Side-chain substitutions in a minibinder against phosphoglycolate phosphatase

The surface this binder covers is mostly one helix, with a stripe of leucine, isoleucine and methionine flanked by charged residues and nearby loops. It belongs to phosphoglycolate phosphatase from an Acidobacteriota bacterium.

The target sequence, which may be one domain of the protein, is: MDRAVAGEGRGVISISDEPVAILDTIAARLDTIMARLLRYRAVLFDLDGTLVDSYAALADAVNFARRQHGLDELRESTIREFVGEGIEKLLQRAFDGQVPEGVQSVFERRYDEICCTESRVLADVESTLEKLTALGVEMAVCTNKPSTFSRKILEFLHLAPFFRAIIGPDLTGARKPEARHVLQTLEATACLPVDALFVGDMPIDVRAARNCGIDVAVVATGSSTSEALRASGPDHYLDRFSDLVEIVRDGAEA

The binder has 89 residues and meets the target mainly through its first two helices. It starts as: REALFRAVLDEMLDYLAEIMAPLRQAMRDVEGKEGGPEKIEEYKALQRGVFDVFRPAFAKFKLMAGDKYDPLVDAYVRRMEQAERDFNA

A model of the two together, with the target as the first chain:
Amino acid sequence: MDRAVAGEGRGVISISDEPVAILDTIAARLDTIMARLLRYRAVLFDLDGTLVDSYAALADAVNFARRQHGLDELRESTIREFVGEGIEKLLQRAFDGQVPEGVQSVFERRYDEICCTESRVLADVESTLEKLTALGVEMAVCTNKPSTFSRKILEFLHLAPFFRAIIGPDLTGARKPEARHVLQTLEATACLPVDALFVGDMPIDVRAARNCGIDVAVVATGSSTSEALRASGPDHYLDRFSDLVEIVRDGAEA
Amino acid sequence: REALFRAVLDEMLDYLAEIMAPLRQAMRDVEGKEGGPEKIEEYKALQRGVFDVFRPAFAKFKLMAGDKYDPLVDAYVRRMEQAERDFNA
């Protein structure tokens, strides 16, 4: 007599299948069952000012391009204010709106040479990503930096293995705060917007998440002041990057 | 939160029971048949693999729930371990 199986269709096994396939199915089902414990099953991260301090490298490449065009260097602190909306906007701001022909290719050539060695992991980032991995959180990077530079930096800093995908405008044809850019990044996690958290360091990150129905946490480790971040209306304000662990579990206010 | 944790832990053990019932039936179905001893050993290896997947899952649950709930999770682990002993008997 065939016994009725009480389970849903997903996670039902046939013991005539290959043992590895059976065990993989069981592991995946257990992950699904336990995901009910998490407020957020996926986290999308901005790169610059959120995971990585990249401002020295960006300033180096900007000033390299400025010197080749006979201009004085800008302070890193000034250049930091220009970062977050993509390379074209960064250069428009650094060249006072009129970007000479060839500037972007000069910038990109220099940046490619130094982007890895002049970038550093921000405080608490690696240890927090390790804890989120242990909880079974799906993670991806959603950045306005081209994915080629972003992957190169994250591989050099040993962070790339944490992420299902590293998505820049070159892969989506869009950028933050456009919903398409964020939603295509989320696809790599196989999670719904209601189960996702966006983590960034600028008001543009709040707008990007809102355009997608995704909750947003902000951290003041990048180019925006604490005042501007709080005014942008995030769901969570992180005093430390490591506050993410409790937020992912509980959704609790820090 | 405790009610949620108990519901999830219950679901994990219910899933274990769903797996083990057809495995025990498969072993009974081949008992005494040609090639049966080899097939039974394959099923026993699969059974060991099943428990090797469940144990880390309970450990992961402890990380998600926090130390306060270790005694609760340990009670469910003991139920899983009893099931393993019963199957091997």

Every binding verdict here is computed from predicted structures; nothing is measured. Each design makes one substitution in the reference, meaning the best design so far, and only a predicted improvement is carried forward.

Phe54, in the binder's second helix, rests against the target's Ile26 and Leu30. Is predicted binding lower or higher with tryptophan in place of Phe54? Neither; it is essentially the same. The larger ring meets the same residues while binder Val53 loses contact with Ile26, so the extra bulk seems to add little.

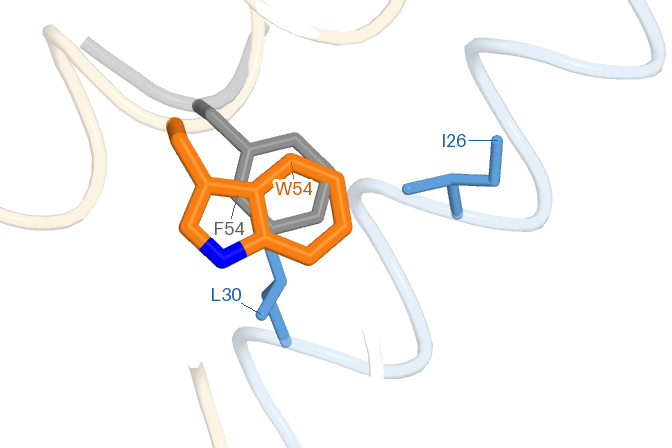
Tryptophan (orange) in place of Phe54 (gray), with target Ile26 and Leu30 (blue). Only one of the repeated predictions is pictured each time, with dashes for its possible hydrogen bonds; the text counts only contacts that most of the models share.

Next door, binder Val53 touches target Leu23, Ile26 and Ala27. Would leucine in place of Val53 be expected to make the design bind any differently from the reference? No, essentially no differently. Leucine keeps those partners, but binder Met12 and Tyr15 lose target Leu30, and binder Phe54 loses Ile26. The longer side chain may simply redistribute the packing.

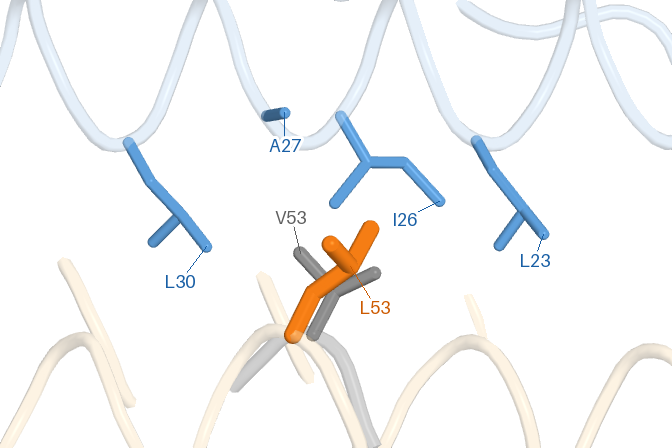
Leucine in place of Val53, with target Leu23, Ile26, Ala27 and Leu30.

Farther along the second helix, Phe61 lies against target Met34 and Leu37. Is the design with alanine in place of Phe61 predicted to be the better binder? Yes, and it becomes the reference. Alanine only grazes those residues, so the contacts do not explain the gain. One possibility is that the rigid ring crowds this end of the interface.

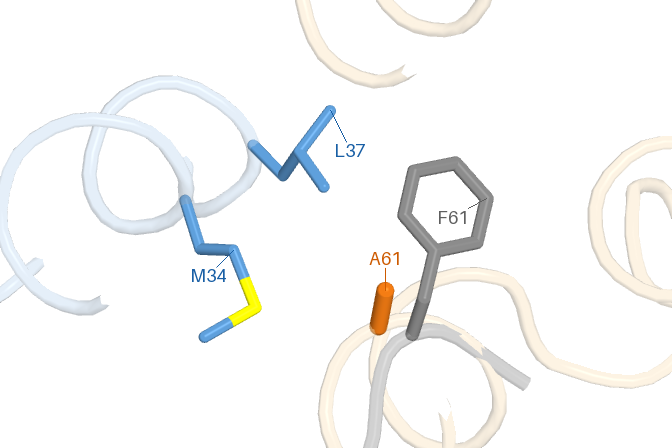
Alanine in place of Phe61, with target Met34 and Leu37.

Leu46, earlier in the same binder helix, contacts target Pro19, Ile22 and Leu23. Is phenylalanine in place of Leu46 predicted to be beneficial, detrimental or neutral? Neutral. The ring keeps Ile22 and Leu23 and exchanges Pro19 for target Ile15, apparently an even trade between nonpolar contacts.

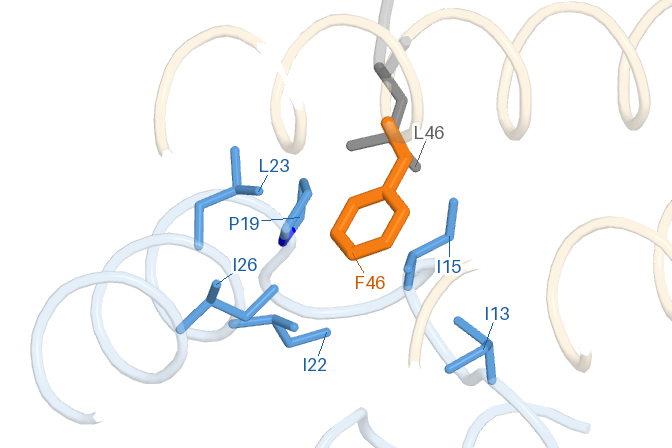
Phenylalanine in place of Leu46, with target residues including Ile15, Pro19, Ile22 and Leu23.

Consider lysine in place of Met12, a first-helix residue that sits on target Leu30 and Met34. Does it raise, lower or preserve predicted binding? It lowers it, and methionine stays. Lysine touches the same residues and adds target Ile33, while binder Ala61 gains contact with Met34 and binder Ala57 loses it. The shifted packing and the cost of placing a charge in oily surroundings probably outweigh the added contacts.

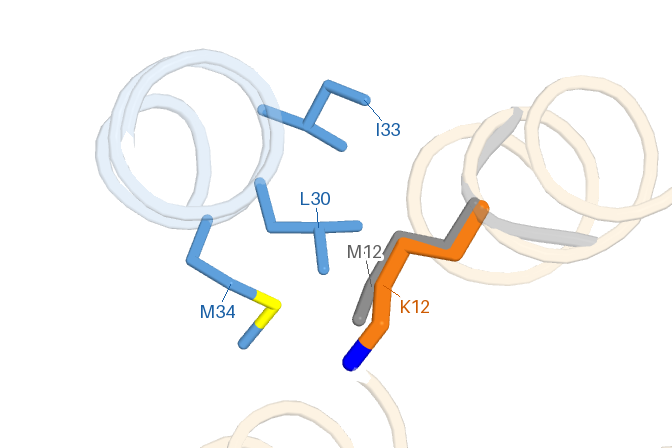
Lysine in place of Met12, with target Leu30, Ile33 and Met34.

Lys60, in the binder's second helix, forms a salt bridge with target Asp31 and leans on target Met34. What verdict describes the predicted effect of asparagine in place of Lys60? Decline. Asparagine scarcely reaches target Met34 and Ala134, and binder Ala57 loses Met34. Binder Ala61, Leu63 and Met64 gain contacts with target Met34, Leu135 and Arg249, respectively, without making up the difference. Asparagine may be too short to replace what lysine provides.

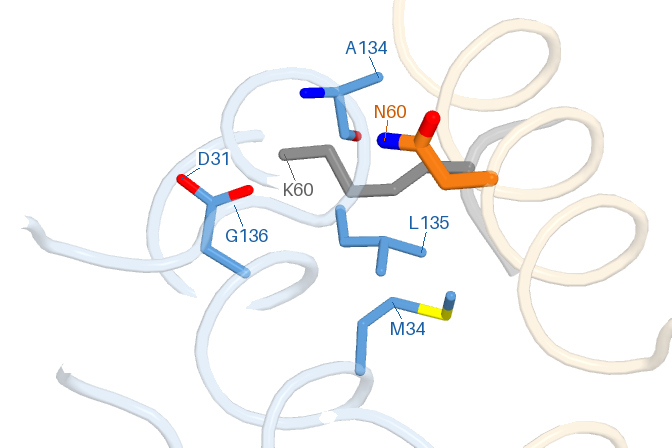
Asparagine in place of Lys60, with target Asp31, Met34, Ala134, Leu135 and Gly136.

Binder Met12 still lies on target Leu30 and Met34. Is predicted binding lower or higher with tyrosine in place of Met12? Lower. Tyrosine keeps both, adds target Ile33 and hydrogen bonds to the Leu30 backbone, yet binder Ala57 again loses Met34. Together with the lysine result, this suggests that a flexible, nonpolar side chain fits here with less disturbance to its neighbors.

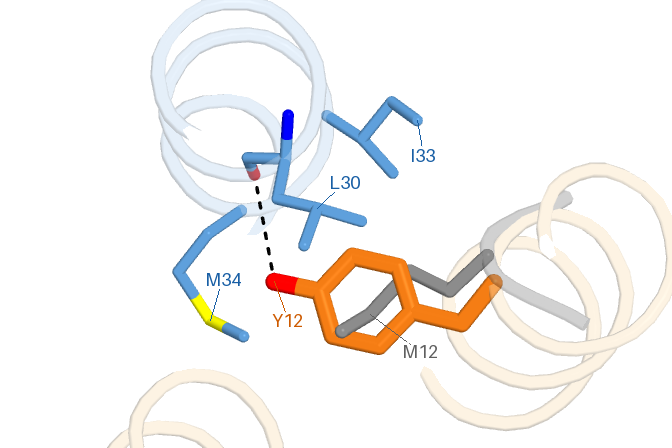
Tyrosine in place of Met12, with target Leu30, Ile33 and Met34.

In the reference, Val50 of the second helix only brushes target Leu23 and Ile26. Would serine in place of Val50 change how the design is predicted to bind? No, essentially not. Serine is similarly peripheral to both residues, so there is probably little hydrophobic contact to lose by making this position polar.

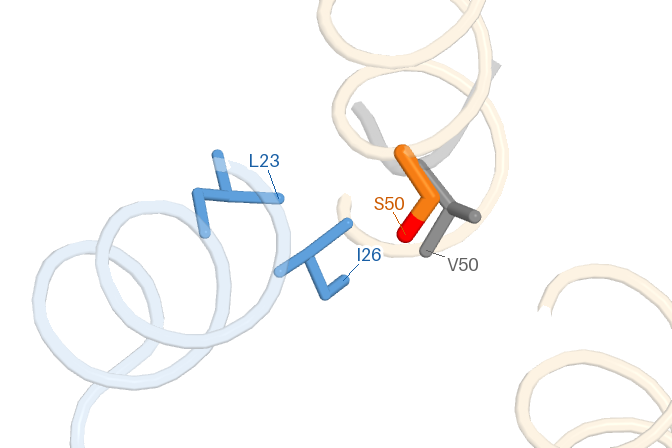
Serine in place of Val50, with target Leu23 and Ile26.

Gly66, in a binder loop, makes only faint contact with target Arg249. Is the design with aspartate in place of Gly66 predicted to be the better binder? No, it is predicted to be comparable. Aspartate lies against Arg249 and forms a salt bridge with it. The attraction may be offset by the cost of stripping water from the charges.

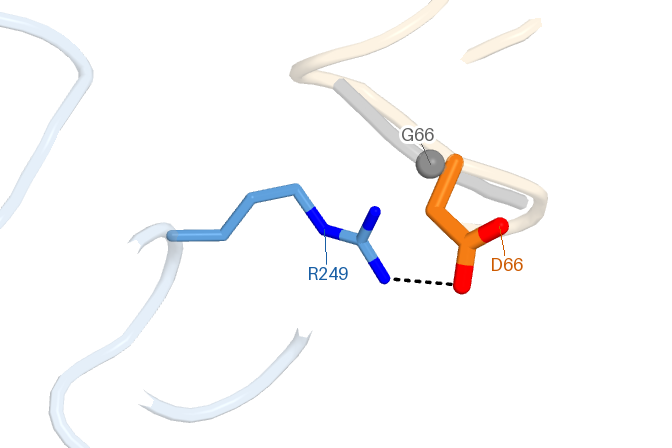
Aspartate in place of Gly66, with target Arg249.

Binder Leu46 remains against target Pro19, Ile22 and Leu23. Which label fits the prediction for methionine in place of Leu46: beneficial, detrimental or neutral? Neutral. Methionine holds Pro19 and Ile22 but gives up Leu23. As with phenylalanine, the position seems to accept sizable nonpolar side chains of different shapes.

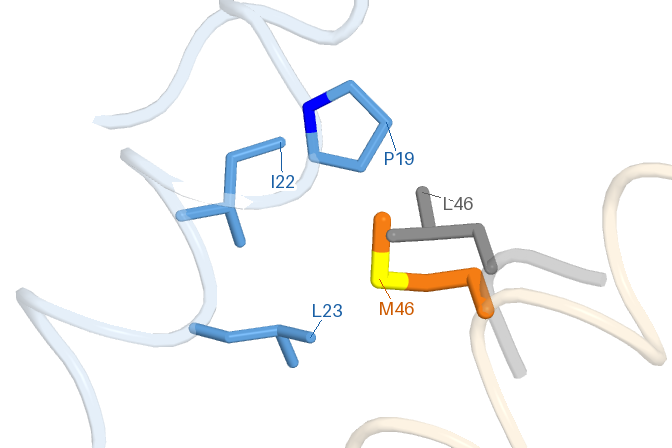
Methionine in place of Leu46, with target Pro19, Ile22 and Leu23.

Consider valine in place of Phe5, which meets target Leu37 from early in the binder's first helix. Does it raise, lower or preserve predicted binding? It raises it, and Val5 joins Ala61 in the reference. Valine still reaches Leu37. Binder Tyr15 gains target Ile33, Ala61 gains target Met34, and Met64 adds a backbone hydrogen bond to target Arg249, while binder Arg1 loses its hydrogen bond to Arg249 and Val53 loses target Ile26. The smaller side chain may let the helices settle into a better fit.

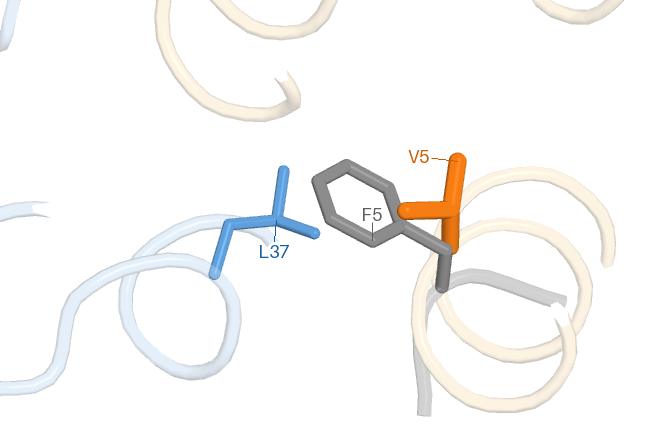
Valine in place of Phe5, with target Leu37.

The adjacent binder residue, Leu4, rests on target Arg36. What is the predicted binding consequence of tryptophan in place of Leu4? None. Tryptophan keeps that contact and adds a hydrogen bond to the Arg36 backbone, which may merely replace a bond otherwise made with water.

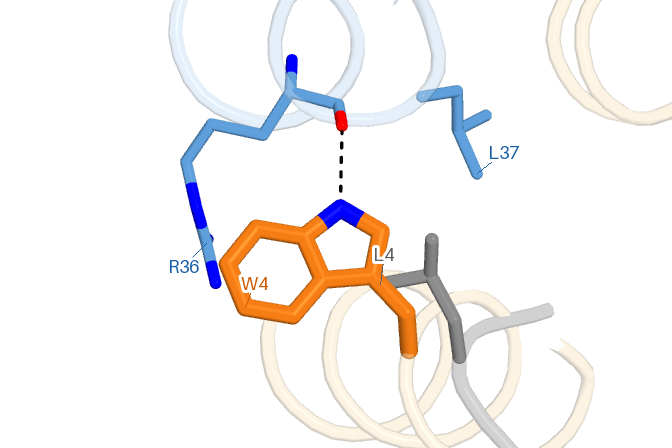
Tryptophan in place of Leu4, with target Arg36 and Leu37.

Tyr43, in the binder's second helix, touches Ile15 in a target loop. Is predicted binding lower or higher with phenylalanine in place of Tyr43? Neither; it stays about level. The ring still meets Ile15, suggesting that the tyrosine hydroxyl contributes little to this nonpolar contact.

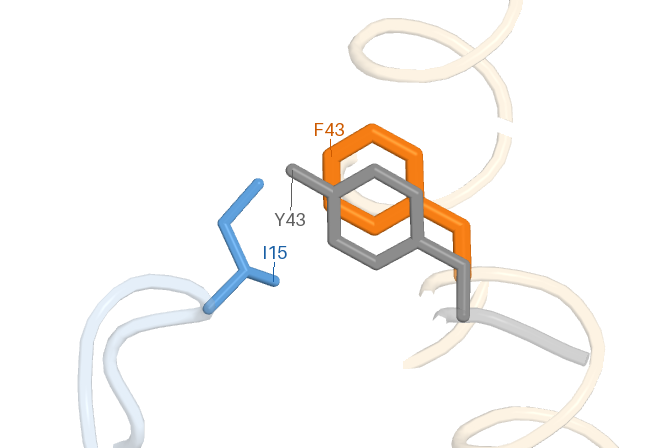
Phenylalanine in place of Tyr43, with target Ile15.

Arg1, at the binder's tip, hydrogen bonds to the backbone of target Leu37 and makes a salt bridge with target Asp250, though it also sits near the like charge of target Arg249. Would tyrosine in place of Arg1 leave the design binding any differently from the reference? Yes, it is predicted to bind more weakly, so arginine stays. Tyrosine keeps the hydrogen bond and still lies against Asp250, but has no charge to pair with it. That lost attraction plausibly outweighs any relief from repulsion.

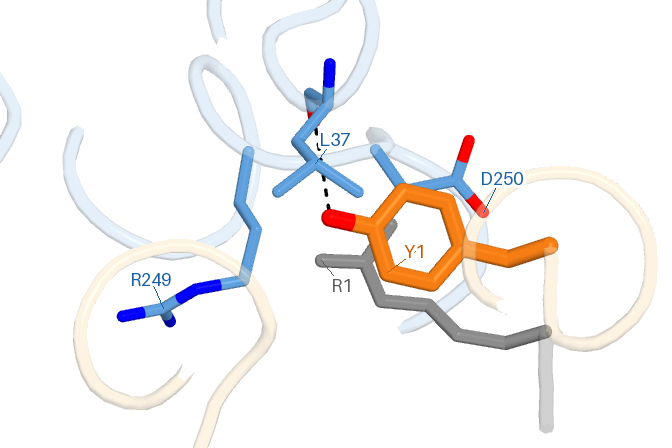
Tyrosine in place of Arg1, with target Leu37, Arg249 and Asp250.

Binder Lys60 still pairs with target Asp31 and touches target Met34. Is the design with arginine in place of Lys60 predicted to be the better binder? No, the two are predicted to be comparable. Arginine gives up the Met34 packing but keeps the salt bridge, so its length and charge seem enough to stand in for lysine.

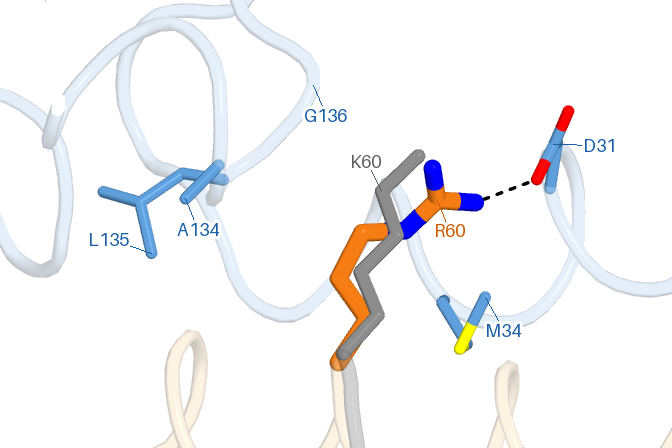
Arginine in place of Lys60, with target Asp31, Met34, Ala134, Leu135 and Gly136.

With Val5 and Ala61 now present, binder Phe54 still sits on target Ile26 and Leu30. In this setting, is tryptophan in place of Phe54 predicted to be beneficial, detrimental or neutral? Neutral again. Tryptophan keeps both partners, and the binder's own Leu23 gains contact with target Ile15. Either aromatic side chain appears to cover this patch adequately.

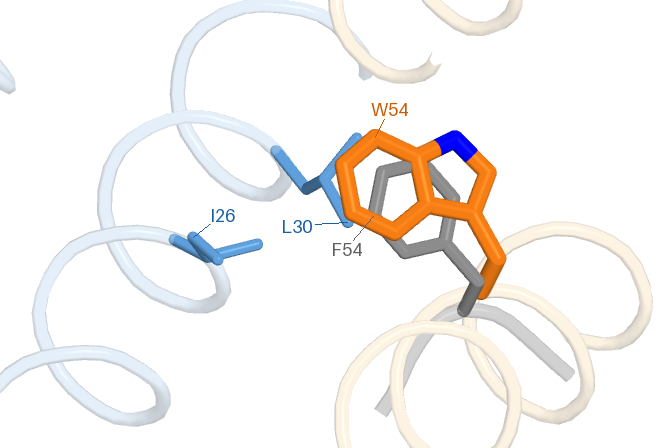
Tryptophan in place of Phe54, with target Ile26 and Leu30.

Consider glutamine in place of Lys60, the binder residue that bridges to target Asp31 and rests on target Met34. Does it raise, lower or preserve predicted binding? It raises it, and this design becomes the reference. Glutamine forfeits the bridge but keeps Met34 and hydrogen bonds to the backbone of target Ala134. Binder Arg1 regains its hydrogen bond to target Arg249, binder Glu18 forms a salt bridge with target Arg29, and binder Met64 loses target Leu135. Being one methylene longer than asparagine probably lets glutamine engage partners that the shorter amide only approaches.

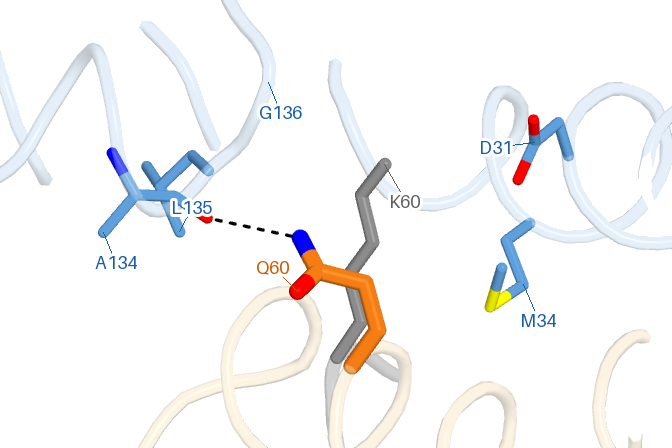
Glutamine in place of Lys60, with target Asp31, Met34, Ala134, Leu135 and Gly136.

The best design overall has valine in place of Phe5, glutamine in place of Lys60 and alanine in place of Phe61. It is predicted to bind far better than the start, and its interface is modelled with confidence.

Its sequence is: REALVRAVLDEMLDYLAEIMAPLRQAMRDVEGKEGGPEKIEEYKALQRGVFDVFRPAFAQAKLMAGDKYDPLVDAYVRRMEQAERDFNA

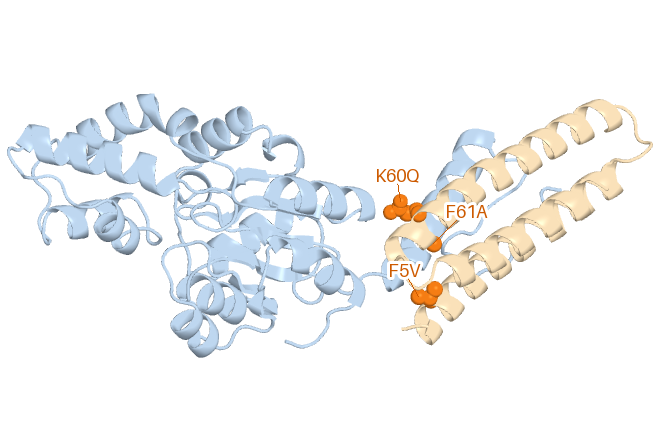
The whole final complex, with the target pale blue, the binder pale orange and the substituted side chains Val5, Gln60 and Ala61 as orange spheres.

Against this target, the predictions favor a nonpolar face running along the helix from Ile22 to Leu38. Binder Leu46 and Val53 cover the Leu23 end; Met12, Tyr15, Phe54 and Ala57 surround target Leu30; and Val5, Val8 and Met64 meet target Leu37. At the border, binder Glu11 and Glu18 pair with target Arg36 and Arg29. Several of these positions are never varied, so their importance is inferred from contacts alone.

Near target Leu37, the predictions favor small side chains, with valine at binder position 5 and alanine at 61 both preferred to phenylalanine. They also favor methionine at 12, arginine at 1 and a side chain with enough reach at 60, where glutamine does best. Positions 43 and 54 accept the alternative aromatics tried, and 46 accepts other large nonpolar residues. An added hydrogen bond at 4 or salt bridge at 66 brings no predicted gain. The choices to avoid, by these predictions, are phenylalanine at 5 or 61, lysine or tyrosine at 12, asparagine at 60 and tyrosine at 1.